Q: The target is a DUF3224 domain-containing protein from Bacillales.

Target sequence: MTNSMQVKANFKLTKANEVIFSEIEGGTKLTQGCFTMEYSGGLHGEGVLQELKCYLPDGSATVYGLERITGCIEGKSGSLVLVHDGRYENGELTSHRKVMNGSGTGEWTGIFGEINFESGSADQFTITFDYYIE

Starting minibinder: MLRLRLRVARRIFRRLLERARSPRARRAIRRYEREFVRYLRRNDGNPDFDVDMFEYFLNFYFGRALARFPDRELRRELIRYVDAALRRLRRQ

A model of the two together, with the target as the first chain:
Amino acid sequence: MTNSMQVKANFKLTKANEVIFSEIEGGTKLTQGCFTMEYSGGLHGEGVLQELKCYLPDGSATVYGLERITGCIEGKSGSLVLVHDGRYENGELTSHRKVMNGSGTGEWTGIFGEINFESGSADQFTITFDYYIE
Amino acid sequence: MLRLRLRVARRIFRRLLERARSPRARRAIRRYEREFVRYLRRNDGNPDFDVDMFEYFLNFYFGRALARFPDRELRRELIRYVDAALRRLRRQ
């Protein structure tokens, strides 16, 4: 039976770097971002993210990424990979982040889950992680 | 390091205020500037807060302020201005 669980957590960036790897003058700009995160709350641990963006000239972008989280949820430890699919617009990031099937390790083996993330102020990045472990 | 970062931030937000057309837009831009300045002061002396982190968060607050400019050509101009300012910062 599916017993969906939900935890709330906060994260902060501990490293952020974004570089252009391809650009057409007057057109689109492709970037690669490298980020590390520290999670606290119902999920605590660390994240490492590689992110690709395609910016339009008006500053909006499509966003894709892979994030490995290593940490603890309610006394269970493990790692997993999130696939990020998002959009950056008007200074706000929204993204859907889904656990890649088969990526769970340790006590998270068989984990499924997702996050729907909307950025807020720079001081508060909050998530609700909906998950279950088979 | 804080002095230089504040100078860059204030210069960028001053340019935005010069181009803003309404009191409502100017108030929002001043609020984003204050929030960013507060964030910079909070991170003064933080070894993890390097030039890459500064640029990322500058662009975060700049991006929100940019939403106050509906003209696409003006947005592109302001983006080019900020990119040039950040390139100059890295050379120092």

A: All structures and changes in binding described here are predicted, not measured.

Q: Does R72Y+R75L push the binder's predicted affinity up or down?

A: Down. Both helix 4 arginines graze the target's D58, and R75 also its N90. Tyrosine only brushes target P57, leucine makes no steady contact, and the binder shifts, pulling its M53 and Y56 off target L13. Losing positive charge near an aspartate may be the cost. The starting design remains the reference.

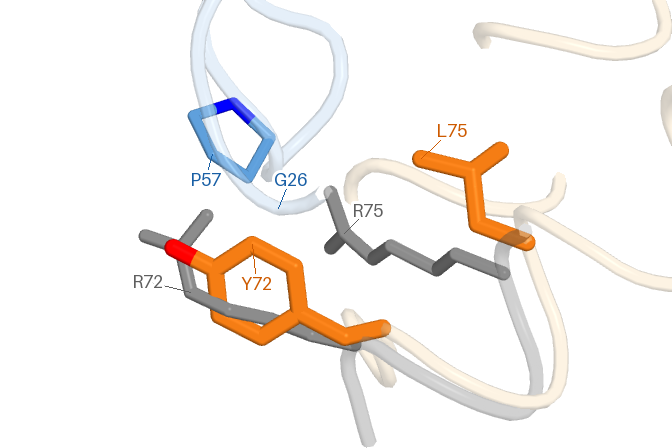
R72Y+R75L near target G26 and P57, with the old binder overlaid on the new pose: old side chains gray, new ones orange, target residues blue. These views use one predicted model apiece and draw its polar contacts as dashes; a bond that most other predictions lack is treated as absent in the text.

Q: Weaker or stronger in prediction: the binder with D52N+F57H+N59I+F60M?

A: Neither, so the reference stays. On helix 3, N52 still touches target N17 without aspartate's hydrogen bond. H57 largely gives up phenylalanine's contacts with target L13, A122 and F125. M60 trades target S119 and A122 for Y88, which position 59 skims either way. Losses and gains may cancel.

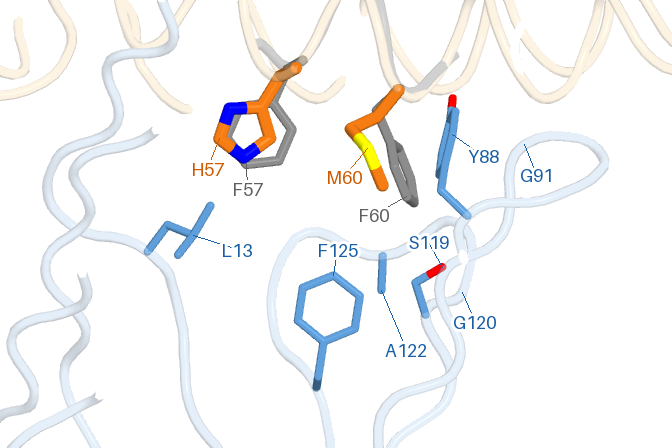
F57H and F60M among target L13, Y88, A122 and F125.

Q: Is Y39H+R64Y+L66F+R76I expected to favour binding?

A: No, it is unfavourable. On helix 3, Y64 loses arginine's hydrogen bond to the target's G120 backbone, and F66 loses a faint touch on target D58. H39 and I76 still meet target D123 and P57, respectively. No single substitution can be blamed.

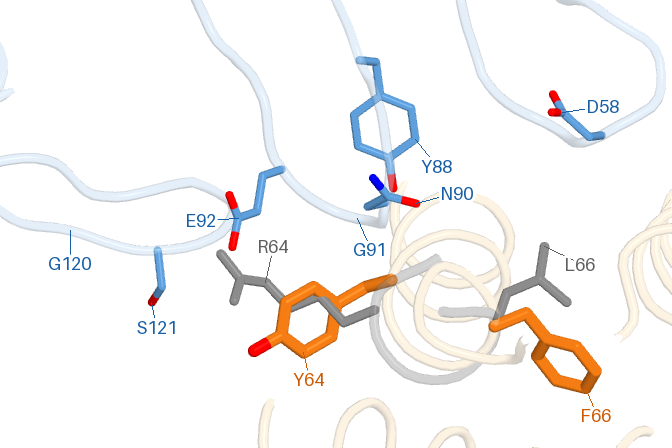
R64Y and L66F near target D58, Y88, G91 and G120.

Q: Does R42L+M53I+Y56H+F60H do anything to predicted binding?

A: Yes, it weakens it greatly, leaving no reliable pose. In the reference, the binder's M53 covers target L13 through A16, Y56 meets L13, A16 and F35, and F60 meets S119 and A122. Smaller, more polar histidines probably cover these surfaces poorly, though R42's salt bridge from helix 2 to target D123 also goes.

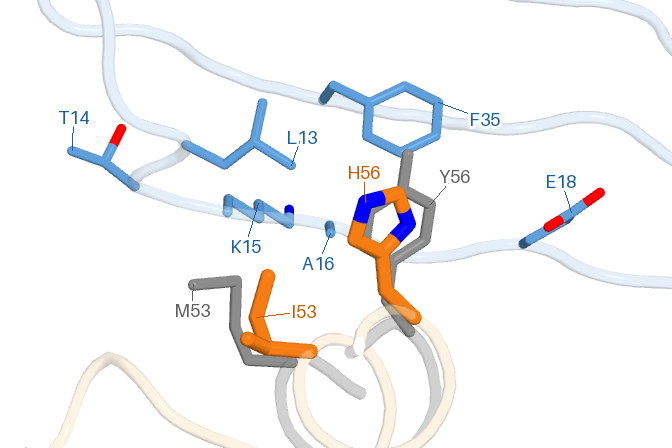
M53I and Y56H, overlaid on the earlier pose, beside target L13, A16 and F35.

Q: What's the computed verdict on D48E+R76M?

A: Neutral, and it isn't kept. The longer E48, in a binder loop, reaches target T14 better. M76 rests on target P57 as arginine does, suggesting that this contact needs no charge.

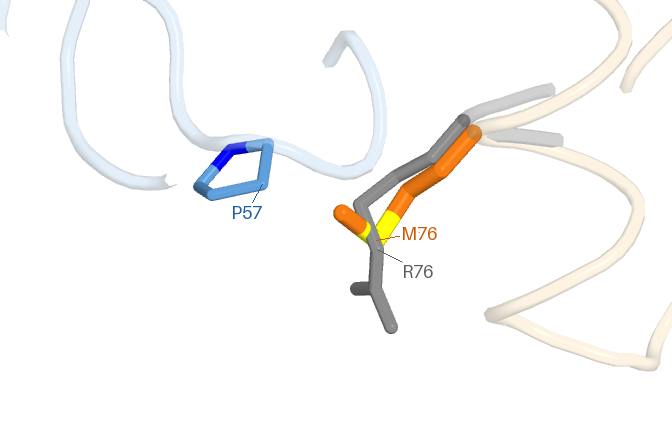
R76M beside target P57.

Q: Does R42E+F57M+G63L+A67G move predicted affinity up or down?

A: Up, making this candidate the reference. E42 gives up the salt bridge to target D123, which gains a hydrogen bond from binder Y39. Flexible M57 lies against target A122 and D123, leaving L13 and F125. L63 grazes target Y55, G59 and G91, while G67 eases off target N90. Binder R64 loses its backbone hydrogen bond. With so much lost, the contacts don't clearly explain the gain.

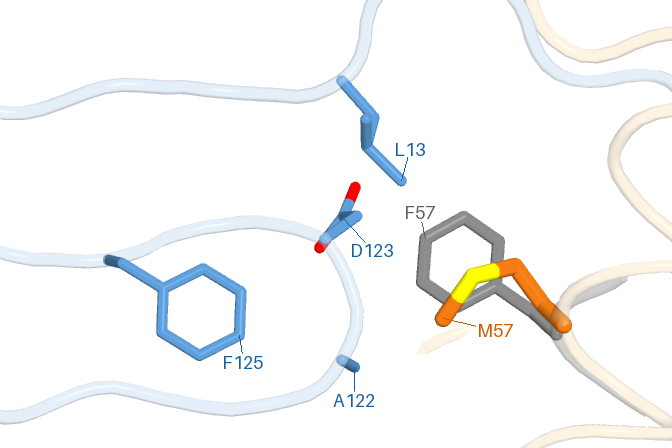
F57M among target L13, A122, D123 and F125.

Q: Is the binder with R75K+R76E modelled as weaker or stronger?

A: Neither, and the reference holds. K75 keeps a positive charge against target D58. E76 still lies on target P57 despite its reversed charge, plausibly using its carbon chain.

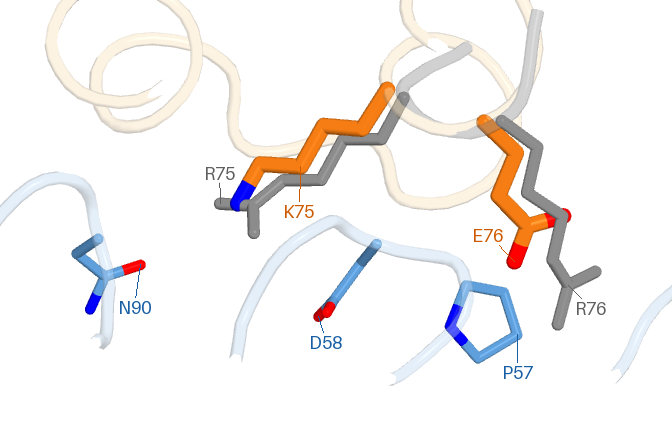
R75K+R76E beside target P57, D58 and N90.

Q: Would D52V+F60I be favourable, going by the predictions?

A: It is neutral and isn't kept. V52 touches target N17 but cannot hydrogen bond to it, and the smaller I60 keeps target A122 while losing Y88. Binder Y56 gains a hydrogen bond to target K53, perhaps compensating.

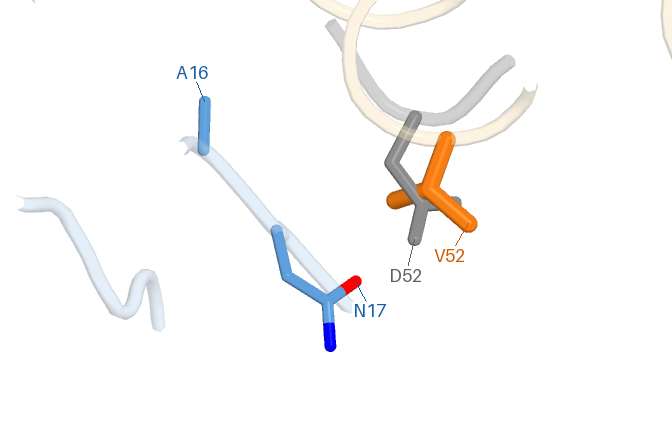
D52V beside target A16 and N17.

Q: Does Y39F+M57Q+L63V+G67Q affect computed binding at all?

A: Yes, it weakens it sharply, and no convincing pose remains. F39 lacks the hydroxyl that bonds to target D123, Q57 puts a polar group by target A122, V63 shortens the reach toward target G59, and Q67 adds bulk by target N90. Any of these could contribute.

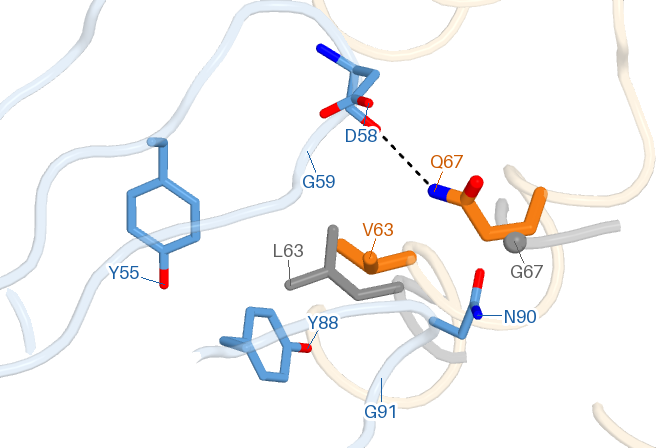
L63V and G67Q near target Y55, G59, N90 and G91.

Q: What's the predicted verdict on M57R+R64H+R76H+D83S?

A: Very unfavourable, with no dependable pose. R57 brings a long, charged side chain to methionine's place against target A122 and D123, and S83, on helix 4, cannot keep the salt bridge to target K29. The histidines replace arginines near target G91 and P57. Their separate effects are unknown.

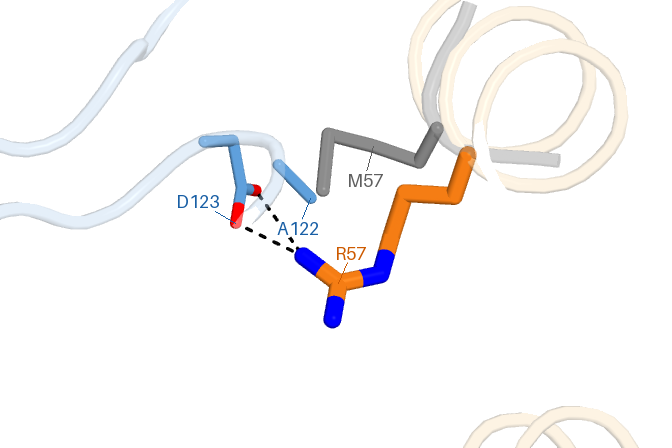
M57R beside target A122 and D123.

Q: Up or down in expected affinity with Y39K+L63A+R64Y+R76P?

A: Down, despite new contacts. K39 forms a salt bridge with target D123, A63 meets target Y88, and Y64 settles on target G91. However, P76 nearly loses target P57, and proline may distort helix 4.

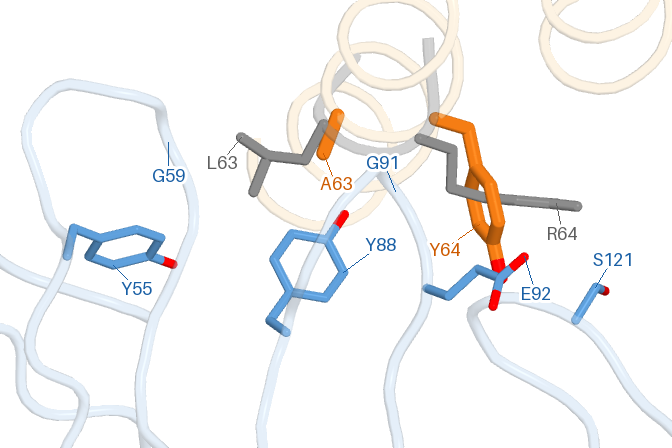
L63A and R64Y near target Y55, G59, Y88 and G91.

Q: Weaker or stronger, as modelled: the binder with D52N alone?

A: Stronger, and it becomes the reference. Asparagine stays against target N17 but loses the hydrogen bond, so the contacts don't account for the gain. Shedding a negative charge near target E18 may help. The same substitution appears in an earlier neutral candidate, where its companions may mask a benefit.

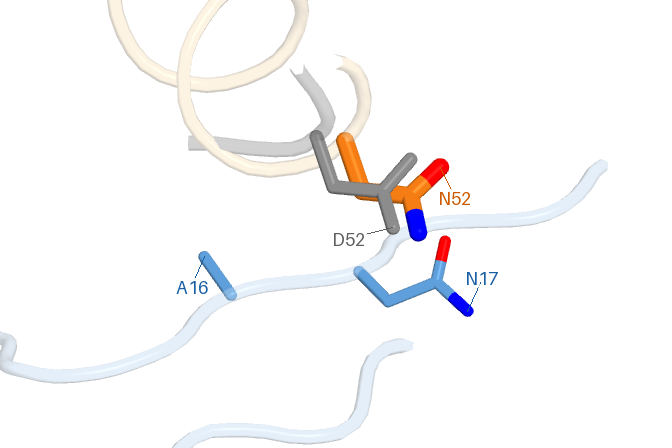
D52N beside target A16 and N17.

Q: Is D48S+G67R a favourable change for predicted binding?

A: No, it is strongly unfavourable. S48 skims target T14 and K15 just as aspartate does. R67 presses on target N90, which glycine only grazes, and binder R75 loses target D58. Crowding at 67 is a plausible cause, although the pair isn't separated.

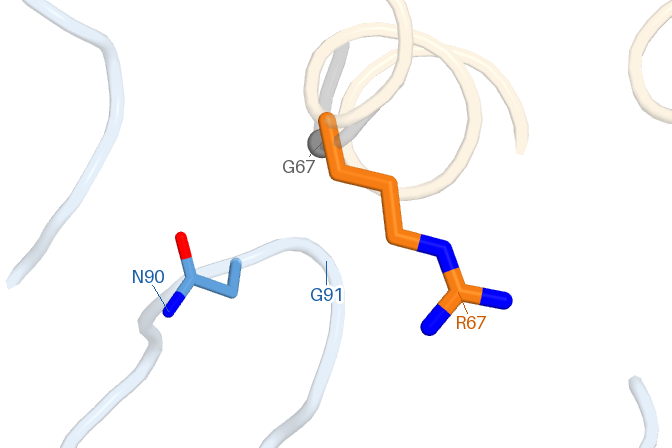
G67R beside target N90 and G91.

Q: Does Y39G+R64Q+R75A+D83E alter modelled binding?

A: Yes, it weakens it greatly, and the binder shifts. G39 loses target D123, and A75 loses target D58 and a hydrogen bond to N90. Even E83, which keeps its charge, misses the salt bridge to target K29. Q64's closer contact with target G91 apparently cannot offset these losses.

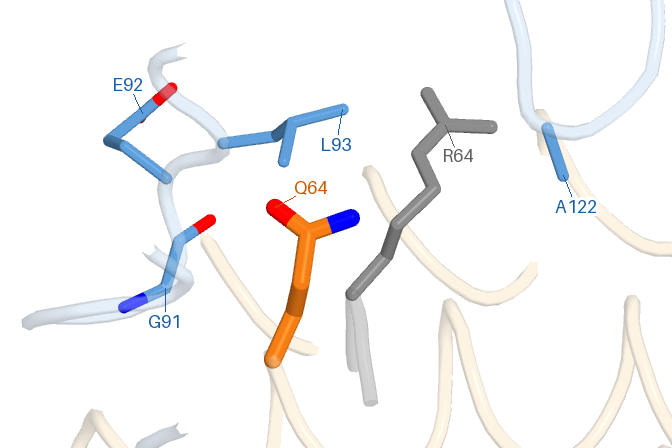
R64Q near target G91, E92 and A122.

Q: What do the predictions make of R5Y+I79V?

A: Favourable: binding improves, giving a new reference. Position 5, on helix 1, has no steady target contact either way. On helix 4, the smaller V79 eases off target D58, and binder R76 now reaches that aspartate. Making room may help, but an indirect effect of Y5 is possible.

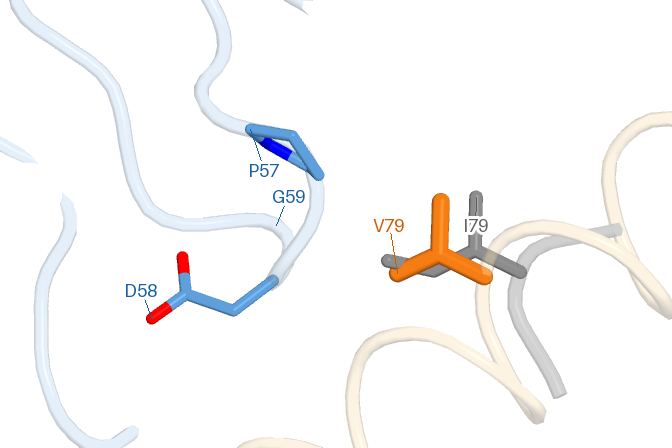
I79V beside target P57, D58 and G59.

Q: Does R64K+R91A send computed affinity up or down?

A: Neither direction, it seems, so it isn't kept. K64 retains the charge and, like arginine, only skims target G91. Binder position 91, at the end of helix 4, has no steady target contact before or after.

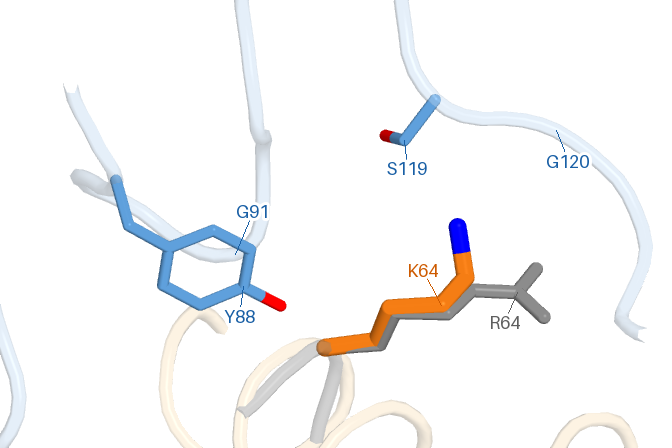
R64K near target Y88, G91, S119 and G120.

Q: Which design comes out best overall?

A: The one carrying R5Y+R42E+D52N+F57M+G63L+A67G+I79V. It is predicted to bind far better than the start, with a confidently modelled interface.

Final sequence: MLRLYLRVARRIFRRLLERARSPRARRAIRRYEREFVRYLRENDGNPDFDVNMFEYMLNFYFLRALGRFPDRELRRELVRYVDAALRRLRRQ

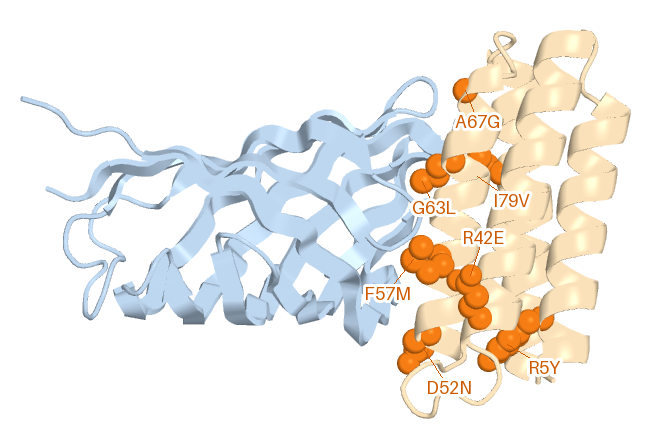
The final complex, with the target pale blue, the binder pale orange and side chains that differ from the start as orange spheres.

Q: What does this target want from a binder?

A: The predictions favour a largely hydrophobic face on helix 3. Binder M53 and Y56 cover the target strand around L13, M57 and Y61 meet target A122, F60 meets target Y88 and F125, and L63 meets target G59 and Y88. At 52, against target N17, neutral asparagine is preferred to aspartate, the only preference isolated by a single substitution.

On helix 4, they favour complementary charges: binder R72, R75 and R76 around target D58, binder D83 opposite target K29, and binder R87 opposite target E23. Lysine appears acceptable at 75, as do methionine and glutamate at 76. Valine seems to suit 79. On helix 2, tyrosine at 39, against target D123, looks worth keeping.

The predictions argue against long side chains at 67, proline in helix 4, uncharged residues at 75, replacing D83, and making the helix 3 face much more polar. These warnings all come from combined substitutions, so each is tentative.